Biochemist: The target is the HTH-type transcriptional repressor NsrR from Acetobacteraceae.

Target sequence: MHLNLRTDYAFRVMIHLARHGYTQNRMTVPHIAERHNISHNHLVKIVNDLCHHGLLVGTRGRNGGVSLARSPKDINVGHVIRLMETEGEVMTGCAPLQGRPCILADACRLRHLTREATDAFMVILNSMSLQDLLS

Starting minibinder: MIEKMKRLFEERGLSLEDLIDALAIFLYWFGKDNPEFKKYLAKLAEEDEELFERAYRLAEEFEEEEEAAQ

All structures and binding changes here are computed predictions rather than laboratory measurements. What does mutating the binder's Phe62 to Leu do?

Structural biologist: The modelled interaction stays about the same, so the parent sequence stands. Either side chain, on helix 4, rests against the target's Leu110, although the binder shifts position. That contact apparently needs no aromatic ring.

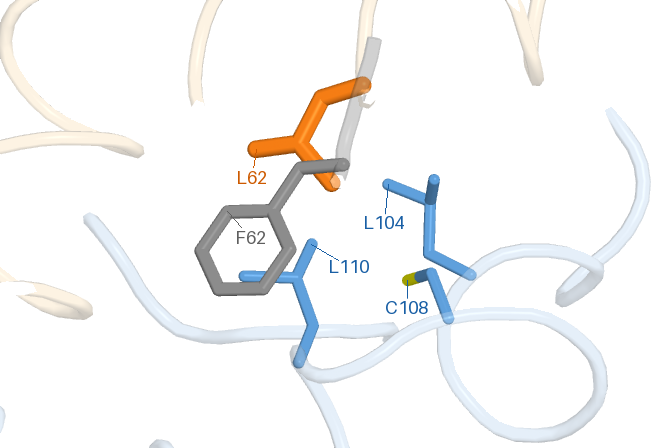
Phe62 to Leu, with the old side chain gray, the new one orange, and target Leu104, Cys108 and Leu110 blue. In every panel, a dashed line is a polar contact in that particular model; the text counts only contacts that most of the models share.

Biochemist: What about Ile25 to Asp with Phe37 to Tyr?

Structural biologist: The pair is expected to hurt badly. In the parent, Ile25 on helix 2 touches target Leu113, and Phe37 on helix 3 meets target Leu3, Phe11 and Leu133. The mutant cannot be placed reliably. Polar groups probably suit these greasy surfaces poorly, but either mutation could be responsible.

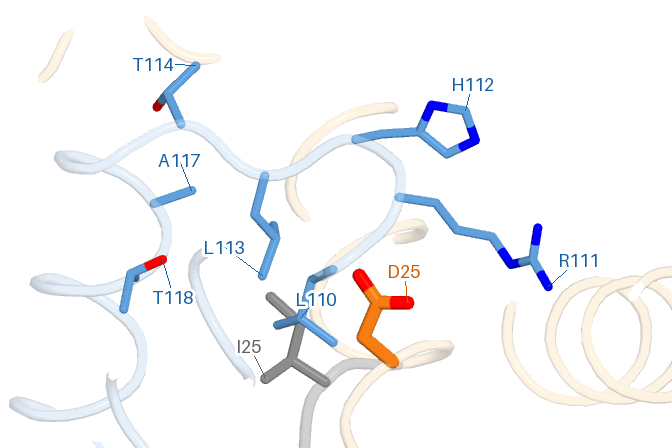
Ile25 to Asp near target Leu113, Ala117 and Thr118.

Biochemist: And Glu63 to Met?

Structural biologist: It is computed to be neutral and is not kept. Neither residue at this helix 4 position makes lasting contact with the target.

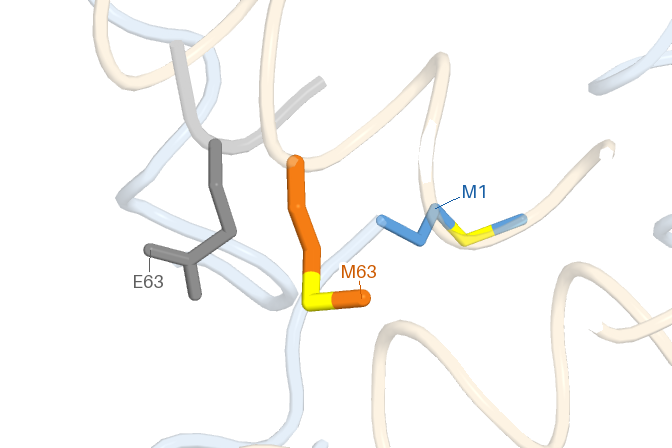
Glu63 to Met, shown with target Met1.

Biochemist: What happens with Asn34 to Asp?

Structural biologist: The modelled interaction gets weaker. Asn34, in the loop after helix 2, hydrogen-bonds to target Asp8. Aspartate loses that contact, plausibly through charge repulsion, and the binder shifts, giving up its backbone hydrogen bond to target Leu3.

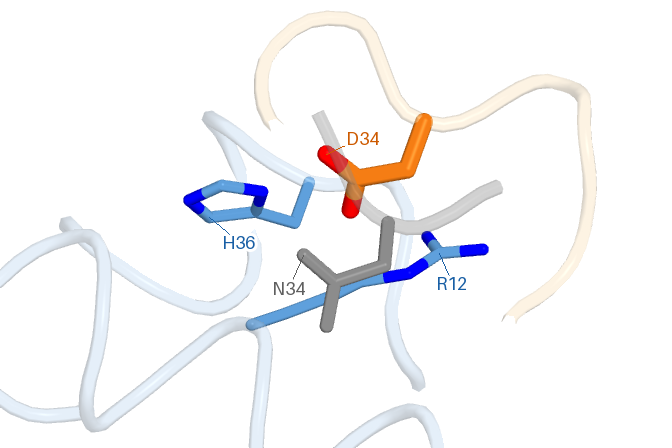
Asn34 to Asp near target Arg12 and His36, with the old binder overlaid on the new pose.

Biochemist: How about Met5 to Ile with Leu14 to Phe?

Structural biologist: Predicted binding hardly changes, and neither is retained. Position 5 on helix 1 still touches target Ile124. In the following loop, Phe14 lies against target Glu116, Asp119 and Ala120, where leucine only grazes Ala120, yet the added contact brings no net gain.

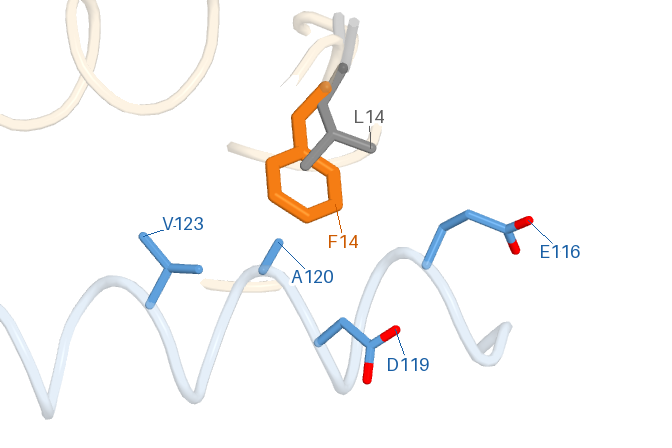
Leu14 to Phe near target Glu116, Asp119 and Ala120, with the old binder overlaid on the new pose.

Biochemist: And Phe30 to Tyr?

Structural biologist: That is computed to be unfavorable. Both rings reach from helix 2 to target Leu3 and Ile81, so the likely cost is burying a hydroxyl among hydrophobic residues.

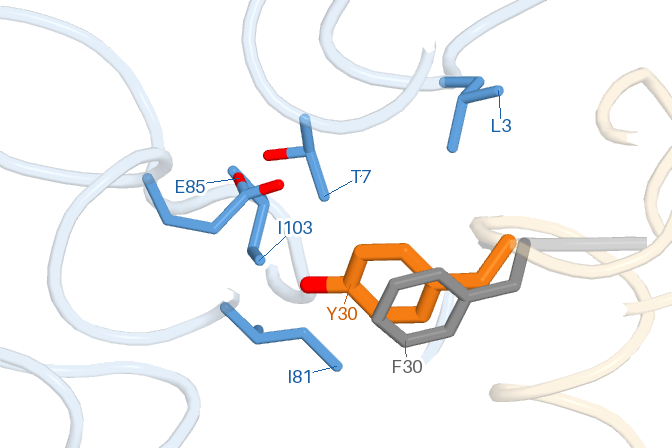
Phe30 to Tyr beside target Leu3, Ile81 and Ile103.

Biochemist: What does Trp29 to Leu do?

Structural biologist: The modelled interaction gets stronger, and this design becomes the parent sequence. Leucine keeps the backbone hydrogen bond to target Leu3, but its side chain settles against target Ile103 and Phe121 instead of Leu3. The binder's Phe30 now reaches Ile103 too, suggesting that the smaller residue lets helix 2 fit more snugly.

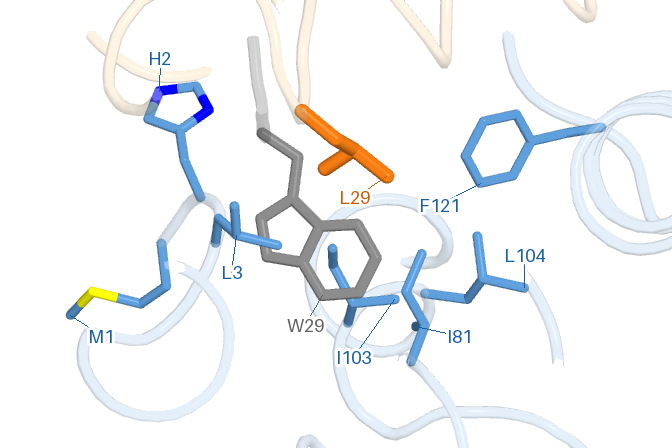
Trp29 to Leu among target Leu3, Ile103 and Phe121.

Biochemist: What about Phe26 to Tyr with Phe37 to Tyr?

Structural biologist: Together they are computed to be highly unfavorable. In the parent, Phe26 on helix 2 nestles among target Phe121, Ile124, Leu125 and Met128, while Phe37 meets target Phe11, Val77 and Leu133. The mutant has no dependable placement. Buried hydroxyls may be the trouble, at either site or both.

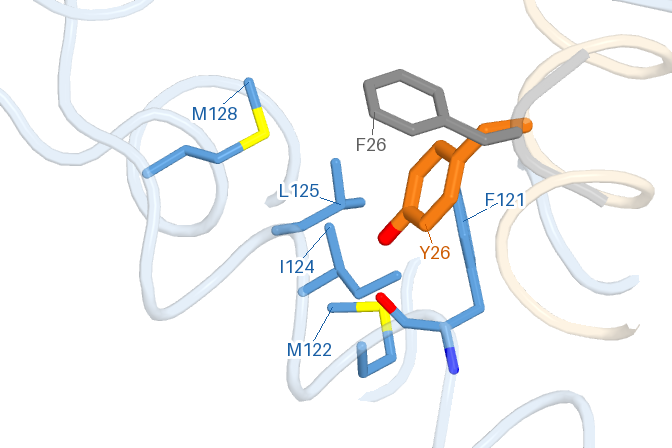
Phe26 to Tyr near target Phe121, Leu125 and Met128, with the variant overlaid on the earlier pose.

Biochemist: And Lys43 to Val?

Structural biologist: The modelled interaction gets much weaker. Lys43 on helix 3 touches the target's terminal Ser135, and with valine the binding arrangement becomes uncertain. That modest contact does not explain so large a loss.

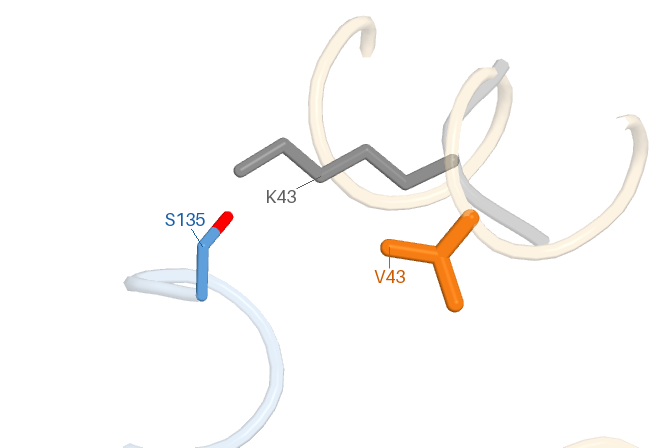
Lys43 to Val near target Ser135, with the variant overlaid on the earlier pose.

Biochemist: How does Phe30 to Tyr fare with Leu29 present?

Structural biologist: It is again expected to hurt. The ring keeps target Leu3, Ile81 and Phe121 but trades Ile103 for Met91, and the binder's Leu29 also loses Ile103. The hydroxyl seems to disturb this hydrophobic cluster.

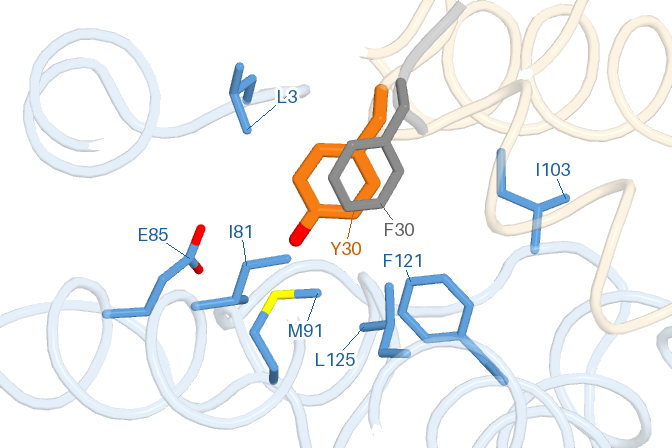
Phe30 to Tyr among target Ile81, Met91, Ile103 and Phe121.

Biochemist: And Phe26 to Tyr with Phe30 to Arg?

Structural biologist: This design is computed to be strongly unfavorable. Both phenylalanines occupy the nonpolar surface around target Phe121, and no convincing complex emerges without them. Burying arginine's charge is probably costly, though its effect cannot be separated from the tyrosine's.

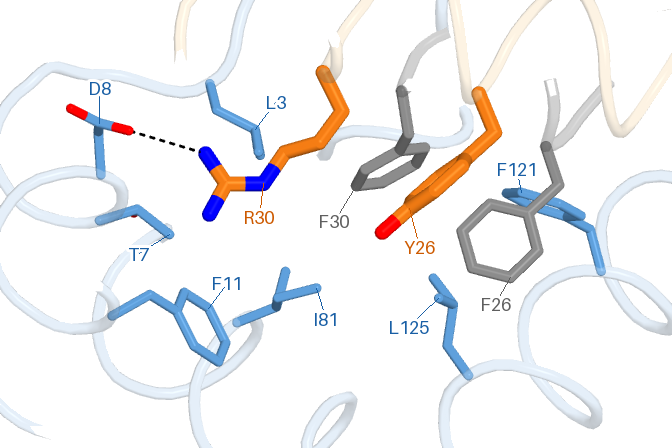
Phe26 to Tyr and Phe30 to Arg near target Leu3, Ile81, Phe121 and Leu125.

Biochemist: What about Lys43 to Arg?

Structural biologist: It is expected to help, and it joins the parent sequence. Arginine keeps the contact with target Ser135 and adds hydrogen bonds to the backbone of target Leu133 and Ser135. Its broad guanidinium group seems well suited to the oxygens at this chain end.

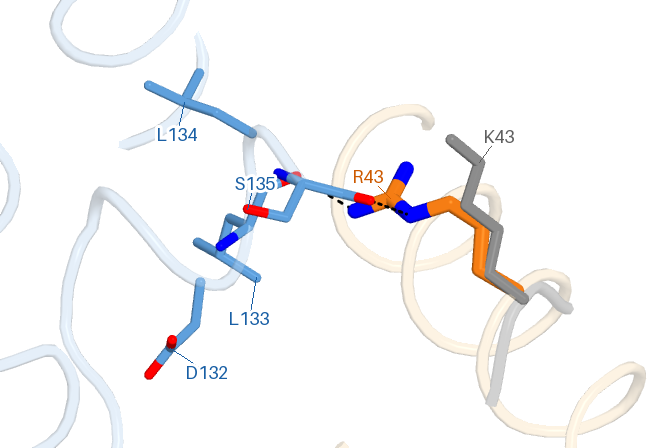
Lys43 to Arg beside target Asp132 through Ser135.

Biochemist: What does Asn34 to Ala do?

Structural biologist: The modelled interaction gets far weaker. Asparagine hydrogen-bonds to both the backbone and side chain of target Asp8, which alanine merely brushes. The binder's Ile25 and Leu29 lose some packing too. Together with the aspartate result, this suggests that the neutral amide anchors the loop.

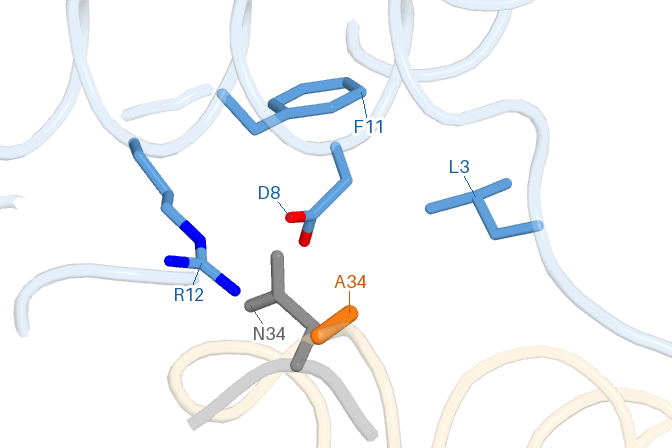
Asn34 to Ala near target Asp8, Phe11 and Arg12.

Biochemist: And Ala22 to Trp?

Structural biologist: That is expected to hurt severely. Ala22 on helix 2 fits against target Ala120, Phe121 and Ile124, whereas the mutant finds no reliable fit. There is probably no room for an indole ring.

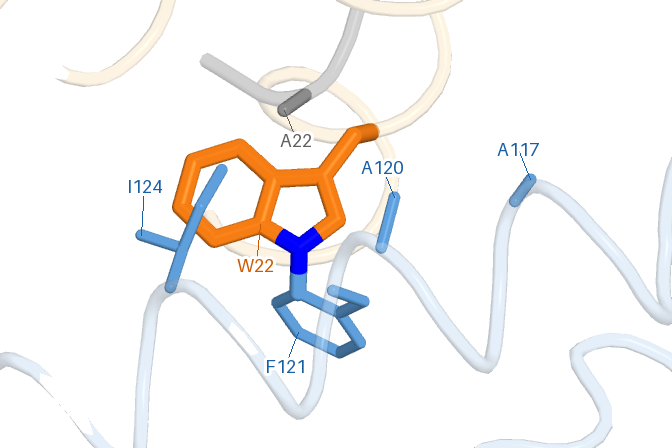
Ala22 to Trp beside target Ala120, Phe121 and Ile124.

Biochemist: How about Leu14 to Tyr with Asp18 to Arg?

Structural biologist: The pair is computed to be favorable, and both enter the parent sequence. The old residues scarcely reach the target. Now both touch target Ala120, and Arg18 on helix 2 also meets target Glu116. Swapping a negative charge for a positive one near that glutamate may help, but neither mutation is tested alone.

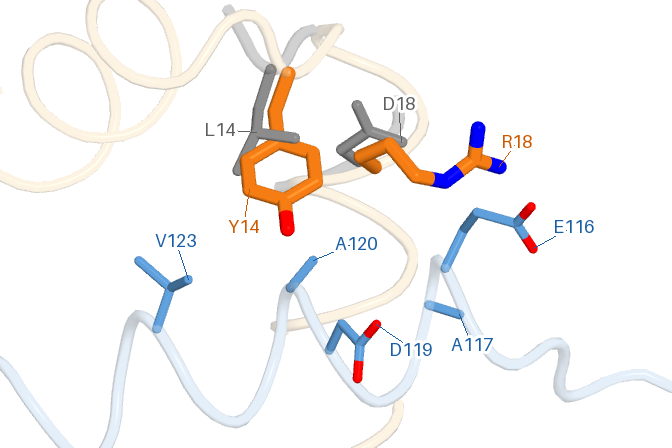
Leu14 to Tyr and Asp18 to Arg near target Glu116, Ala120 and Val123.

Biochemist: What happens with Glu36 to Tyr?

Structural biologist: The modelled interaction weakens sharply. Glu36 on helix 3 touches target Ile15 and forms a salt bridge with target Arg19. Tyrosine gives up the bridge, contacts target Phe11, Arg12 and Ile15, and hydrogen-bonds to Asp8, while the binder's Asn34 loses part of its hold there. The lost charge pair and competition for Asp8 may both matter.

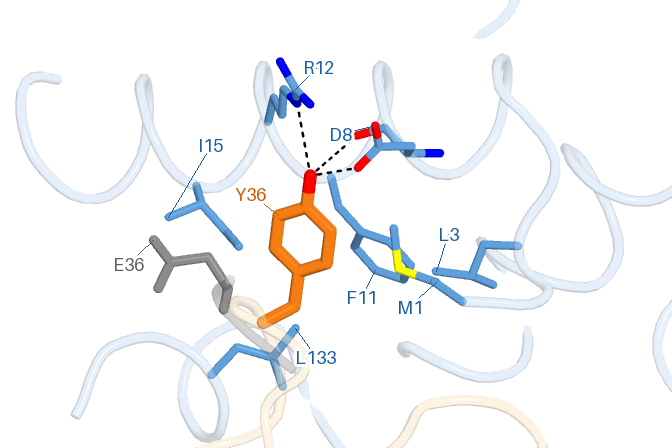
Glu36 to Tyr near target Asp8, Phe11, Arg12 and Ile15.

Biochemist: And Phe30 to Leu?

Structural biologist: Predicted binding is essentially unchanged, so Phe30 stays. Leucine keeps target Leu3, Ile81 and Phe121 and exchanges Ile103 for Leu125. Being nonpolar seems to count for more here than being aromatic.

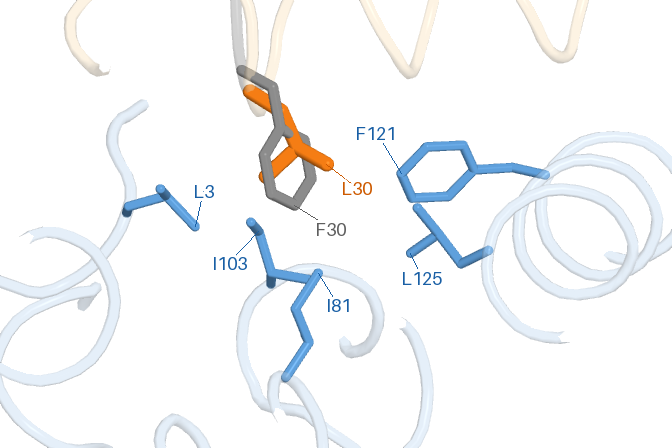
Phe30 to Leu among target Leu3, Ile81, Ile103, Phe121 and Leu125.

Biochemist: Which design is best overall?

Structural biologist: The one combining Leu14 to Tyr, Asp18 to Arg, Trp29 to Leu and Lys43 to Arg. Its modelled interaction is much stronger than the starting design's, and its interface is predicted with confidence.

Final sequence: MIEKMKRLFEERGYSLERLIDALAIFLYLFGKDNPEFKKYLARLAEEDEELFERAYRLAEEFEEEEEAAQ

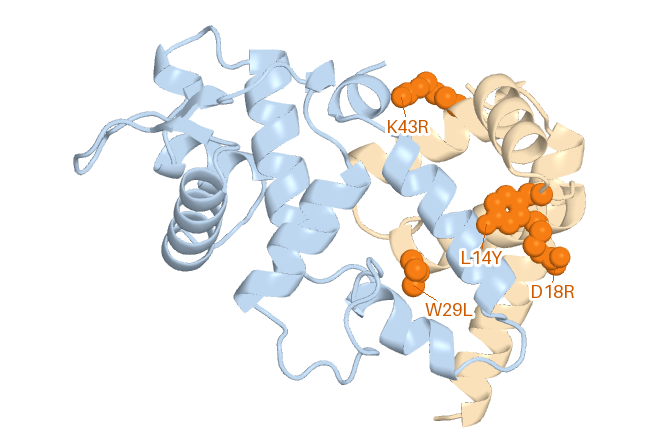
The final complex, with the target pale blue, the binder pale orange and the mutated side chains as orange spheres.

Biochemist: So what does this target want from a binder?

Structural biologist: The predictions favor a hydrophobic face on helix 2 against the target surface around Phe121: a small Ala22, nonpolar Ile25 and Phe26, leucine over tryptophan at 29, and phenylalanine or leucine at 30. Phe37 extends that face toward target Phe11 and Leu133, though the evidence at 25, 26 and 37 comes only from paired mutations.

Around this core, they favor Asn34 for target Asp8, Glu36 for target Arg19, Arg43 for the target's C-terminal backbone, and Tyr14 with Arg18 near target Glu116 and Ala120. They disfavor hydroxyls or charges in the hydrophobic face, bulk at 22, valine at 43, and losing the amide at 34 or the salt bridge at 36.